The surface covered here belongs to a hydrogenase expression/formation protein from Sulfolobaceae. It combines a helical face, where hydrophobic side chains lie beside a cluster of glutamates, with neighbouring strands and loops. The binder is a 65-residue, three-helix minibinder. Every structure described, and every gain, loss or tie, is a computational estimate rather than a measurement.

Target sequence: MCWAVPAKVISIDSDVMATVDLGGNTFKKVAIGVENLNKGDYVMVHAGVIIAKLSKEEVIENIKFIADQIRETAEIEGEDPDKAVNEYMSIMSGVLKELEGESNGR

Starting binder sequence: RRLSPERIIIGLEFIIHFAQYLRSNPSEDGEKGRRLIRRLARVARRIAERFPDNEEVQEILAAFA

The predicted pose of the binder on its target:
């Protein structure tokens, strides 16, 4: 299972730096720009800084938002929108399955 | 239908992260990965053009390359 979107906090390295996984074990050191950051949080990174924490629900909403944008762009450009979305979702379905498997039961 | 700047920024960051993932995890068919990255770039540009004066949006788009 490869993590692709958004970044996930792997470690809190100091008061000001964390290491995140951008997906597929692509690790990057980034500055901490939010409060109360914890290992395992889903985050958005901009310009080398964590600028927001995302809930699992927000991650799912953004995956669907991008799928909608892919569909609209394909339609405008005269491409097959279902094929375009399916290529994207073939990867994102794994992310969605992982998020569903991370219930807060523990 | 009408997109807020906040939603756009989050969406563009998702696109950047996904493109980085695709570059780090090439499929057996490298053409598939490149095709998806090109599609994501078109999506990102189309979205960002709706906010040409927003410095943060334009900065994110520039970082996509």
């Amino acid at each position: 299972m490869c993590w692709a979107v958004p970044a996930k906090v792997i470690s809190i390295d100091s008061d000001v730096m964390a290491t995140v996984d951008l997906g597929g074990n692509t690790f990057k050191k980034v500055a901490i720009g939010v409060e109360n950051l914890n290992k395992g949080d889903y985050v958005m990174v901009h310009a080398g800084v964590i600028i927001a924490k995302l809930s699992k629900e927000e991650v799912i909403e953004n995956i669907k938002f991008i799928a909608d944008q892919i569909r609209e762009t394909a339609e405008i450009e005269g491409e097959d929108p279902d094929k375009a979305v399916n290529e994207y979702m073939s990867i994102m379905s794994g992310v969605l399955k992982e998020l569903e498997g991370e219930s807060n039961g523990r | 239908r009408r997109l807020s700047p906040e939603r756009i920024i989050i969406g563009l960051e998702f696109i950047i992260h996904f493109a980085q993932y695709l570059r780090s995890n090439p499929s057996e068919d490298g053409e598939k990965g490149r095709r998806l990255i090109r599609r994501l770039a078109r999506v990102a540009r189309r979205i960002a053009e709706r906010f040409p004066d927003n410095e943060e949006v334009q900065e994110i788009l520039a970082a996509f390359a």

Each round mutates the working design, meaning the best binder so far, and is judged against it.

Round 1 tests I15→H/S24→T in the first helix. I15 rests against target I66, while S24 only grazes target T26. Next to the working design, the variant is predicted to bind worse, and it is set aside. The binder shifts, with H15 lying among target I63, I66, Y88 and M92 and hydrogen-bonding to Y88, and T24 brushing target N25. Burying a polar ring among hydrophobic groups may cost more than the hydrogen bond repays, although the effects of the two mutations cannot be separated.

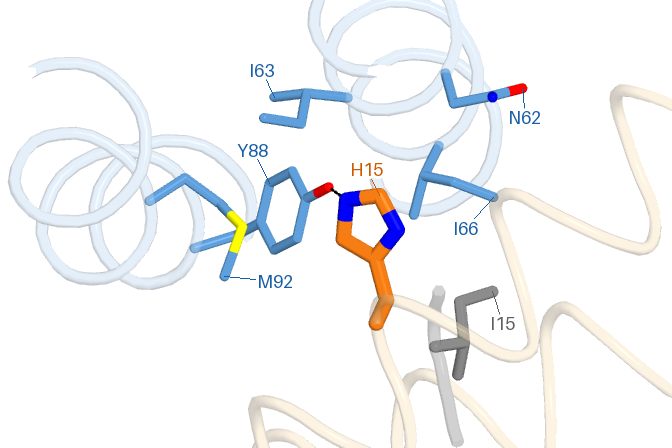
I15→H near target I63, I66, Y88 and M92, with the old binder laid onto the new pose, the old side chain gray, the new one orange and target residues blue. Here and below, any dashes link polar atoms that lie close in one sampled model; some don't hold up in repeat predictions, and the text doesn't count them.

Round 2 makes H17→Y, at a first-helix histidine that touches target V5 and M44. The mutation is predicted to render the binder far more potent at binding the target, and it joins the working design. The pose shifts, and Y17 settles against target P6, A7, L22, G23 and Y42. Binder E13 also picks up target W3 and P6, while binder F18 trades target Y88 and I91 for I63. The larger aromatic ring probably anchors the helix in this strand-and-loop pocket, where proline and glycine offer good surfaces for a flat side chain.

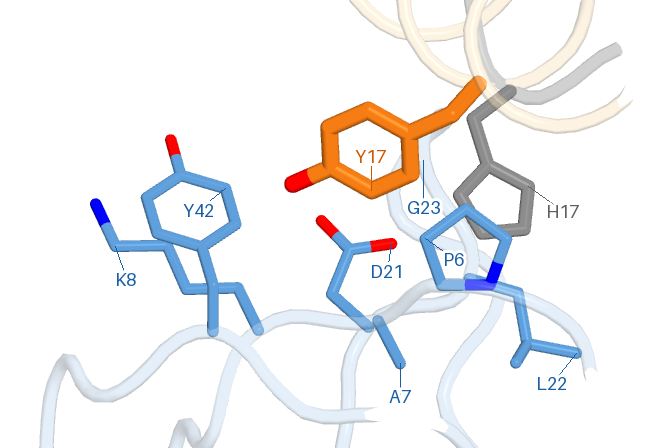
H17→Y beside target P6, A7, L22, G23 and Y42.

Round 3 combines E13→G/Y17→H. E13 hydrogen-bonds to target W3 and touches P6, and Y17 occupies the pocket just described. In silico, the pair should not appreciably alter affinity, so the working design stands. G13 hardly reaches the target, but H17 stays in the pocket and hydrogen-bonds to the backbone of target P6 and L22. Histidine thus sits differently than it does in the starting binder. Removing the side chain at 13 may let it do so, though that mutation is not tested alone.

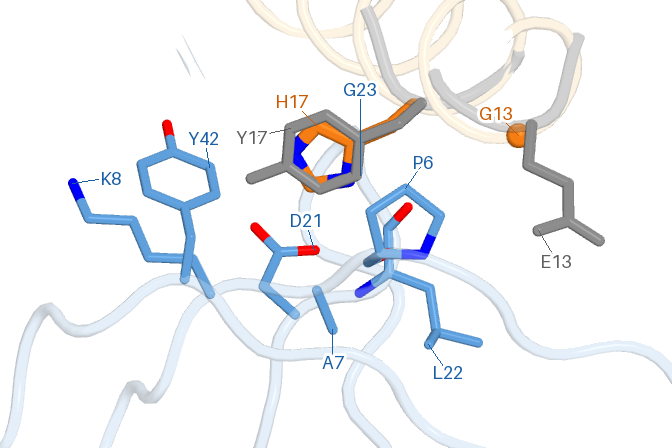
E13→G/Y17→H with target P6, A7, L22, G23 and Y42.

Round 4 tries L3→G in the binder's opening loop, where the leucine leans on target F65. Introducing it leaves predicted affinity about the same, and it is not carried forward. G3 makes no lasting contact, and binder I47 also loses touch with F65, which suggests that these contacts contribute little.

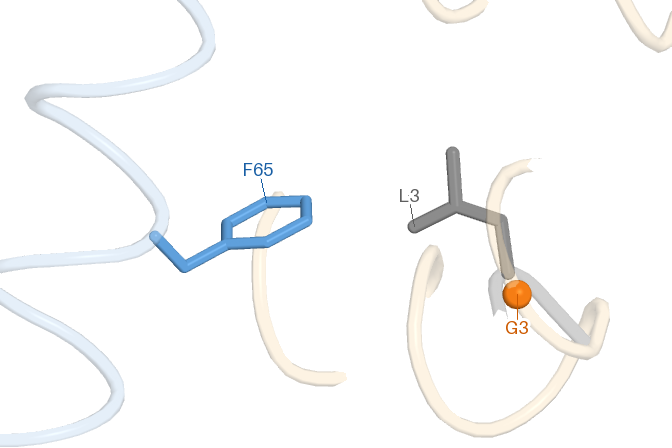
L3→G beside target F65.

Round 5 pairs G11→S/Y17→F. G11, in the first helix, lies just within reach of target N62 and F65, while Y17 sits between target P6 and G23. This variant is one to drop, as it is expected to bind worse. S11 hydrogen-bonds to N62 and meets F65, but binder L3, R7 and I47 all lose F65. F17 keeps the pocket contacts apart from target A7. Either crowding by the serine or loss of the tyrosine hydroxyl could be responsible.

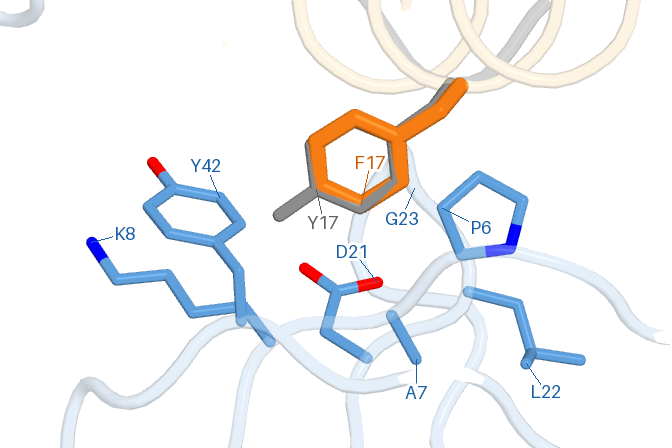
Y17→F among target P6, A7, L22, G23 and Y42.

Round 6 moves to the second helix with R39→S. The arginine lies along target I70 and A84 and forms a salt bridge with E79. Compared with the working design, the variant binds far worse in the model, and R39 stays. Serine holds no steady contact, and the pose moves enough that binder E13 and Y17 both lose target P6. Arginine seems to suit this spot because its long stem covers hydrophobic surface while its charged tip reaches the acidic cluster.

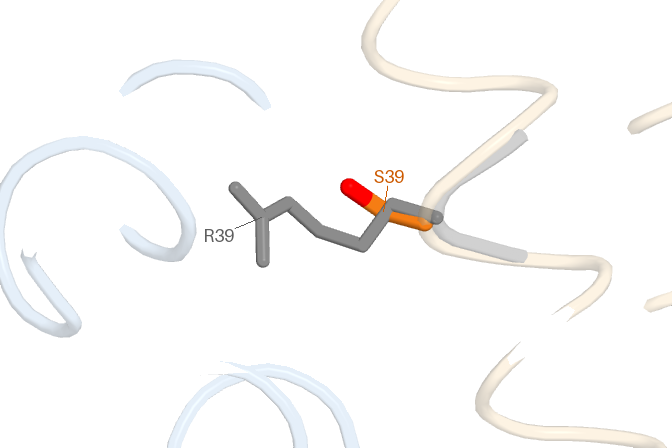
R39→S with the old binder laid onto the new pose and no target residue near enough to draw.

Round 7 makes R7→T near the start of the first helix, where arginine hydrogen-bonds to target N62 and lies against F65. The mutation is expected to make the binder less potent at binding, and it is discarded. T7 has no stable partner, and a new contact between binder F14 and target V59 does not compensate. Threonine can form hydrogen bonds but is probably too short to span this gap.

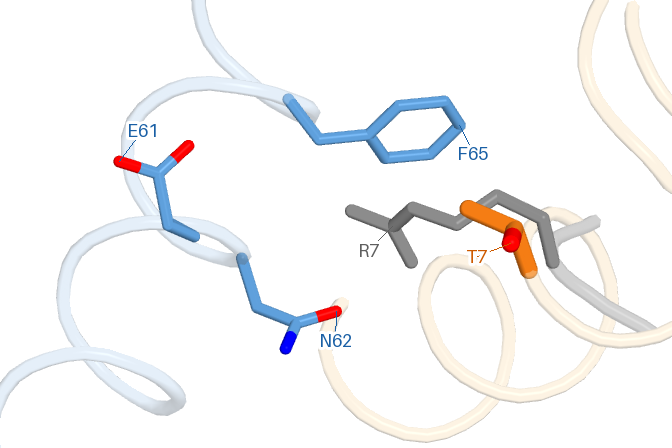
R7→T near target E61, N62 and F65.

Round 8 tests F18→Q, at a first-helix ring nestled among target I63, I66 and M92. By computation, this should lower affinity sharply, so F18 remains. Of those partners, glutamine retains only M92, and an added salt bridge from binder R39 to target E87 does not rescue it. The likely problem is that a polar amide covers this hydrophobic patch poorly.

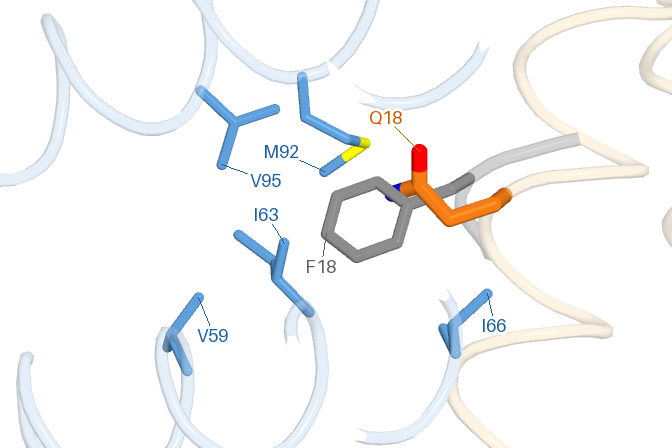
F18→Q among target V59, I63, I66, M92 and V95.

Round 9 tries I47→V in the second helix, where isoleucine touches target F65 and Q69. Putting valine here leaves modelled affinity essentially unchanged, and the working design keeps I47. V47 holds Q69 but gives up F65, as does binder L3, and binder K32 loses its hydrogen bond to target S90. As in round 4, some of the coverage of F65 appears dispensable.

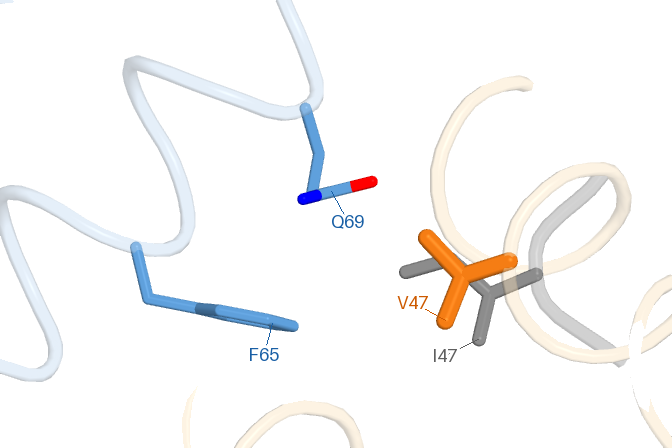
I47→V beside target F65 and Q69.

Round 10 makes Y17→L, replacing the ring that contacts target P6, A7, L22, G23 and Y42. The variant is dropped, with far worse predicted binding. L17 touches only target M44, and the binder shifts so that its F14 and F18 meet target V5 while its E13 loses target W3 and P6. Hydrophobicity alone seems insufficient, perhaps because branched leucine cannot fill the pocket as a flat ring does.

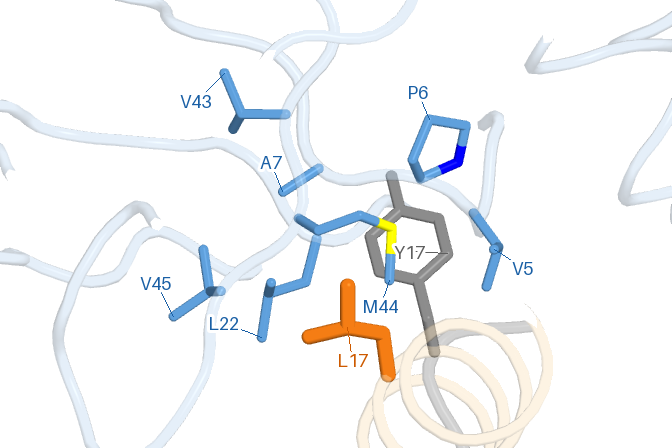
Y17→L with target V5, P6, A7, L22 and M44.

Round 11 turns to the third helix with E59→F, at a glutamate that rests on target W3. Set beside the working design, the variant is predicted to bind about equally well, and it is not adopted. F59 keeps W3 and adds target M1. Extra contact with a chain end, which is often mobile, may be worth little.

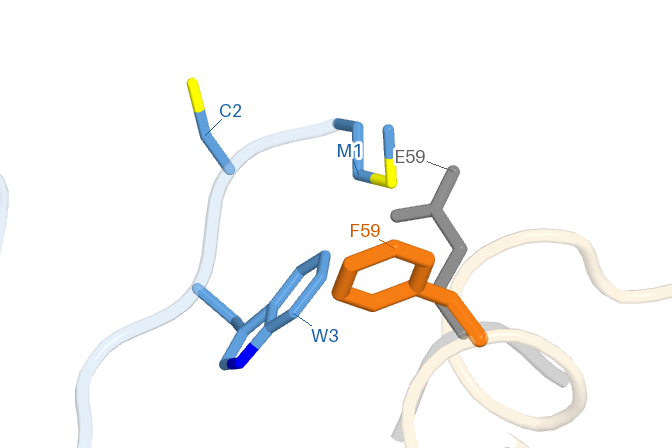
E59→F near target M1, C2 and W3.

Round 12 tests Y21→L in the first helix, where tyrosine only skims target G23 and G24. The mutation is computed to leave the binder about equally potent at binding, so Y21 stays. Leucine skims the same glycines. With so little contact, the position probably has no particular need for a ring.

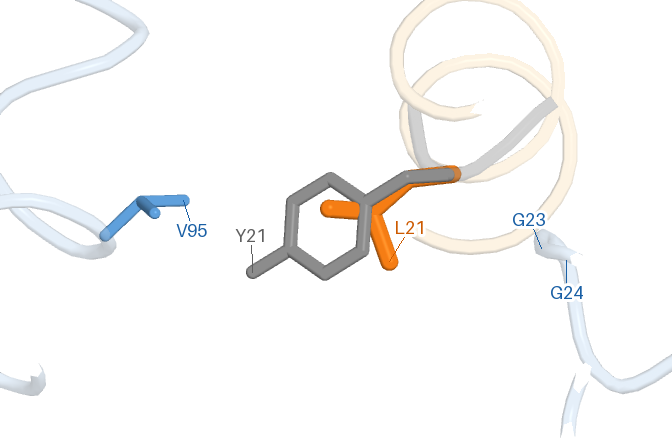
Y21→L near target G23, G24 and V95.

Round 13 makes I15→L, at the isoleucine resting on target I66. In silico, affinity should hardly change, and I15 is retained. Leucine touches the same residue, and binder F14 gains target V59. The site appears to accept either aliphatic shape, consistent with the possibility that polarity is the trouble in round 1.

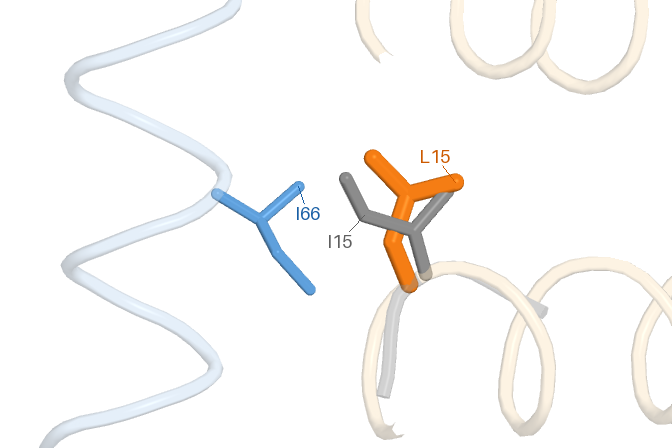
I15→L beside target I66.

Round 14 combines F14→M/R46→P. F14, in the first helix, contacts target P6, L54 and N62, and R46, in the second, lies along target T73 and I76. Introducing the pair greatly decreases predicted affinity, and neither mutation is kept. M14 holds P6 and N62 but loses L54, P46 makes no lasting contact, and binder R7 lets go of target N62 and F65. Proline removes the arginine's reach and may distort the helix, but losing the ring at 14 could matter too.

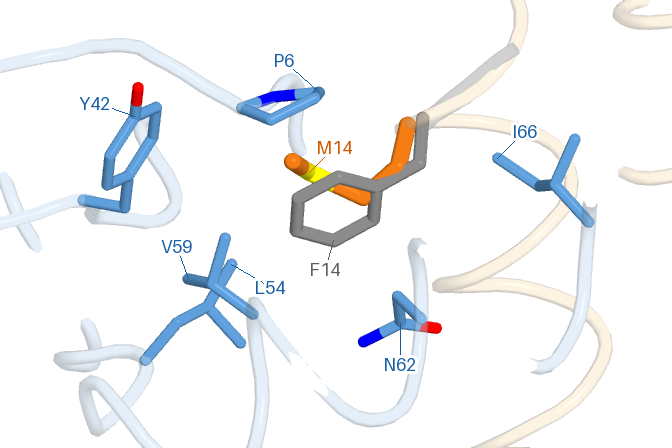
F14→M with target P6, L54, V59 and N62.

Round 15 pairs Y17→N/Q20→N. Y17 fills the pocket by target P6, and Q20, a helical turn along, touches target G23. The variant is expected to bind worse and is dropped. N17 contacts only target V5, N20 has no steady partner, and the shifted pose moves binder F18 from target I63 to Y88 and I91. Asparagine is plausibly too small to hold the pocket, although the shortening at 20 may share the blame.

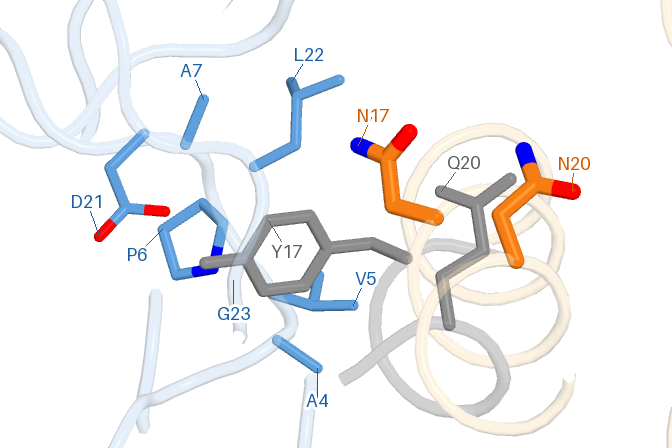
Y17→N/Q20→N with target V5, P6, A7, L22 and G23.

Round 16 tries Y17→M, again at the tyrosine lodged against target P6, L22 and Y42. Relative to the working design, the variant is modelled to bind far worse, so tyrosine stays. M17 touches target A4, P6 and M44 but misses the rest of the pocket, and as the pose shifts, binder F14 loses target L54. A long, flexible chain appears to be no substitute for a ring here.

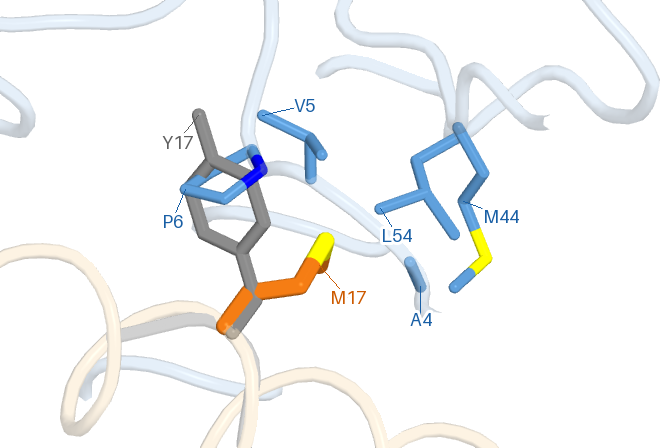
Y17→M near target A4, V5, P6, M44 and L54, with the old binder laid onto the new pose.

Round 17 makes I8→V in the first helix, where isoleucine touches target F65. The mutation is predicted to render the binder more potent at binding, and it enters the working design. V8 has no steady contact with the target and nothing is gained elsewhere, so the contacts do not explain the improvement.

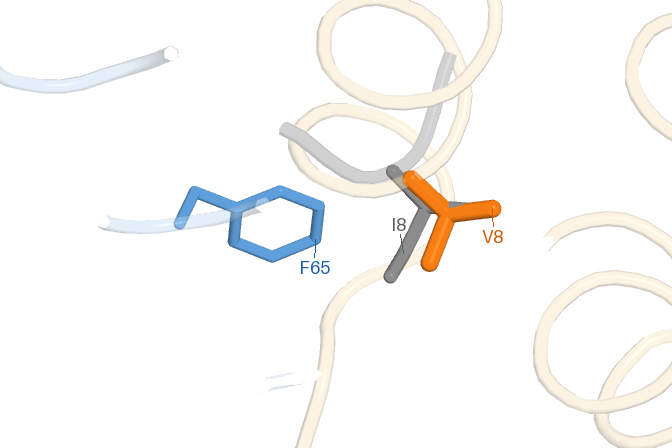
I8→V beside target F65.

Round 18 tests E13→K/K32→A. E13 hydrogen-bonds to target W3 and touches P6, while K32, in the second helix, lies against target E87 and I91 and hydrogen-bonds to S90. In silico, the pair should raise affinity, and both mutations are carried forward. K13 stretches across target W3, A4 and P6 and hydrogen-bonds to the A4 backbone, whereas A32 keeps only E87. Binder Y21 gains a backbone-to-backbone hydrogen bond with target G23, and binder A63 meets target W3, though binder F18 loses target I66. Lysine can donate a hydrogen bond to a backbone carbonyl, which may suit this loop, but neither mutation can be credited alone.

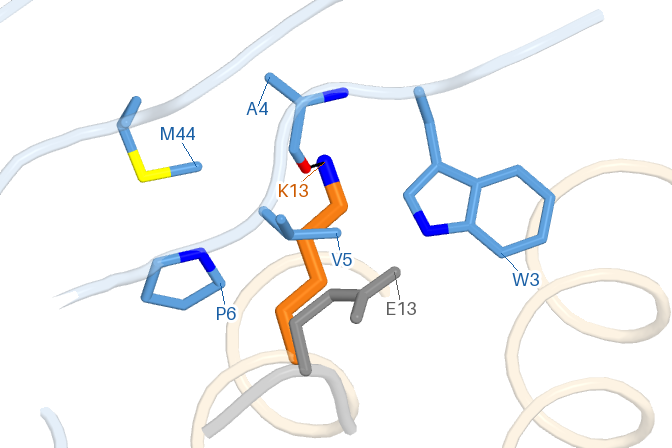
E13→K with target W3, A4, V5, P6 and M44.

The best design overall carries I8→V/E13→K/H17→Y/K32→A. It is predicted to bind far better than the starting binder, and its interface is modelled with confidence.

Final binder sequence: RRLSPERVIIGLKFIIYFAQYLRSNPSEDGEAGRRLIRRLARVARRIAERFPDNEEVQEILAAFA

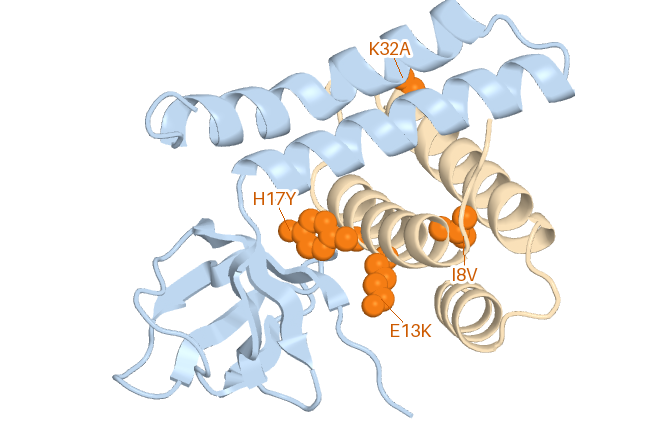
The whole final complex, with the target pale blue, the binder pale orange and the side chains of I8→V/E13→K/H17→Y/K32→A as orange spheres.

The predictions favor a binder that holds both the strand-and-loop pocket and the helical face. Binder position 17 needs a ring seated against target P6, A7, L22, G23 and Y42. Tyrosine is the best-supported choice, and histidine matches it only in the variant that also has glycine at 13. Position 18 calls for a large hydrophobic side chain against target I63 and M92. Position 39 calls for a long, positive one that crosses target I70 and reaches E79, and arginine at 7 provides the reach to target N62. Binder R35, R42, R46 and R50 also pair with target glutamates in the final model, though none is tested alone.

Beyond these anchors, the predictions favor valine at 8, lysine at 13 together with alanine at 32, and isoleucine or leucine at 15. Binder positions 3, 21, 47 and 59 tolerate the substitutions tried without benefiting from them. The changes to avoid are a non-aromatic residue at 17, a polar replacement at 18 and short side chains at 7 or 39, along with the combinations I15→H/S24→T, G11→S/Y17→F and F14→M/R46→P.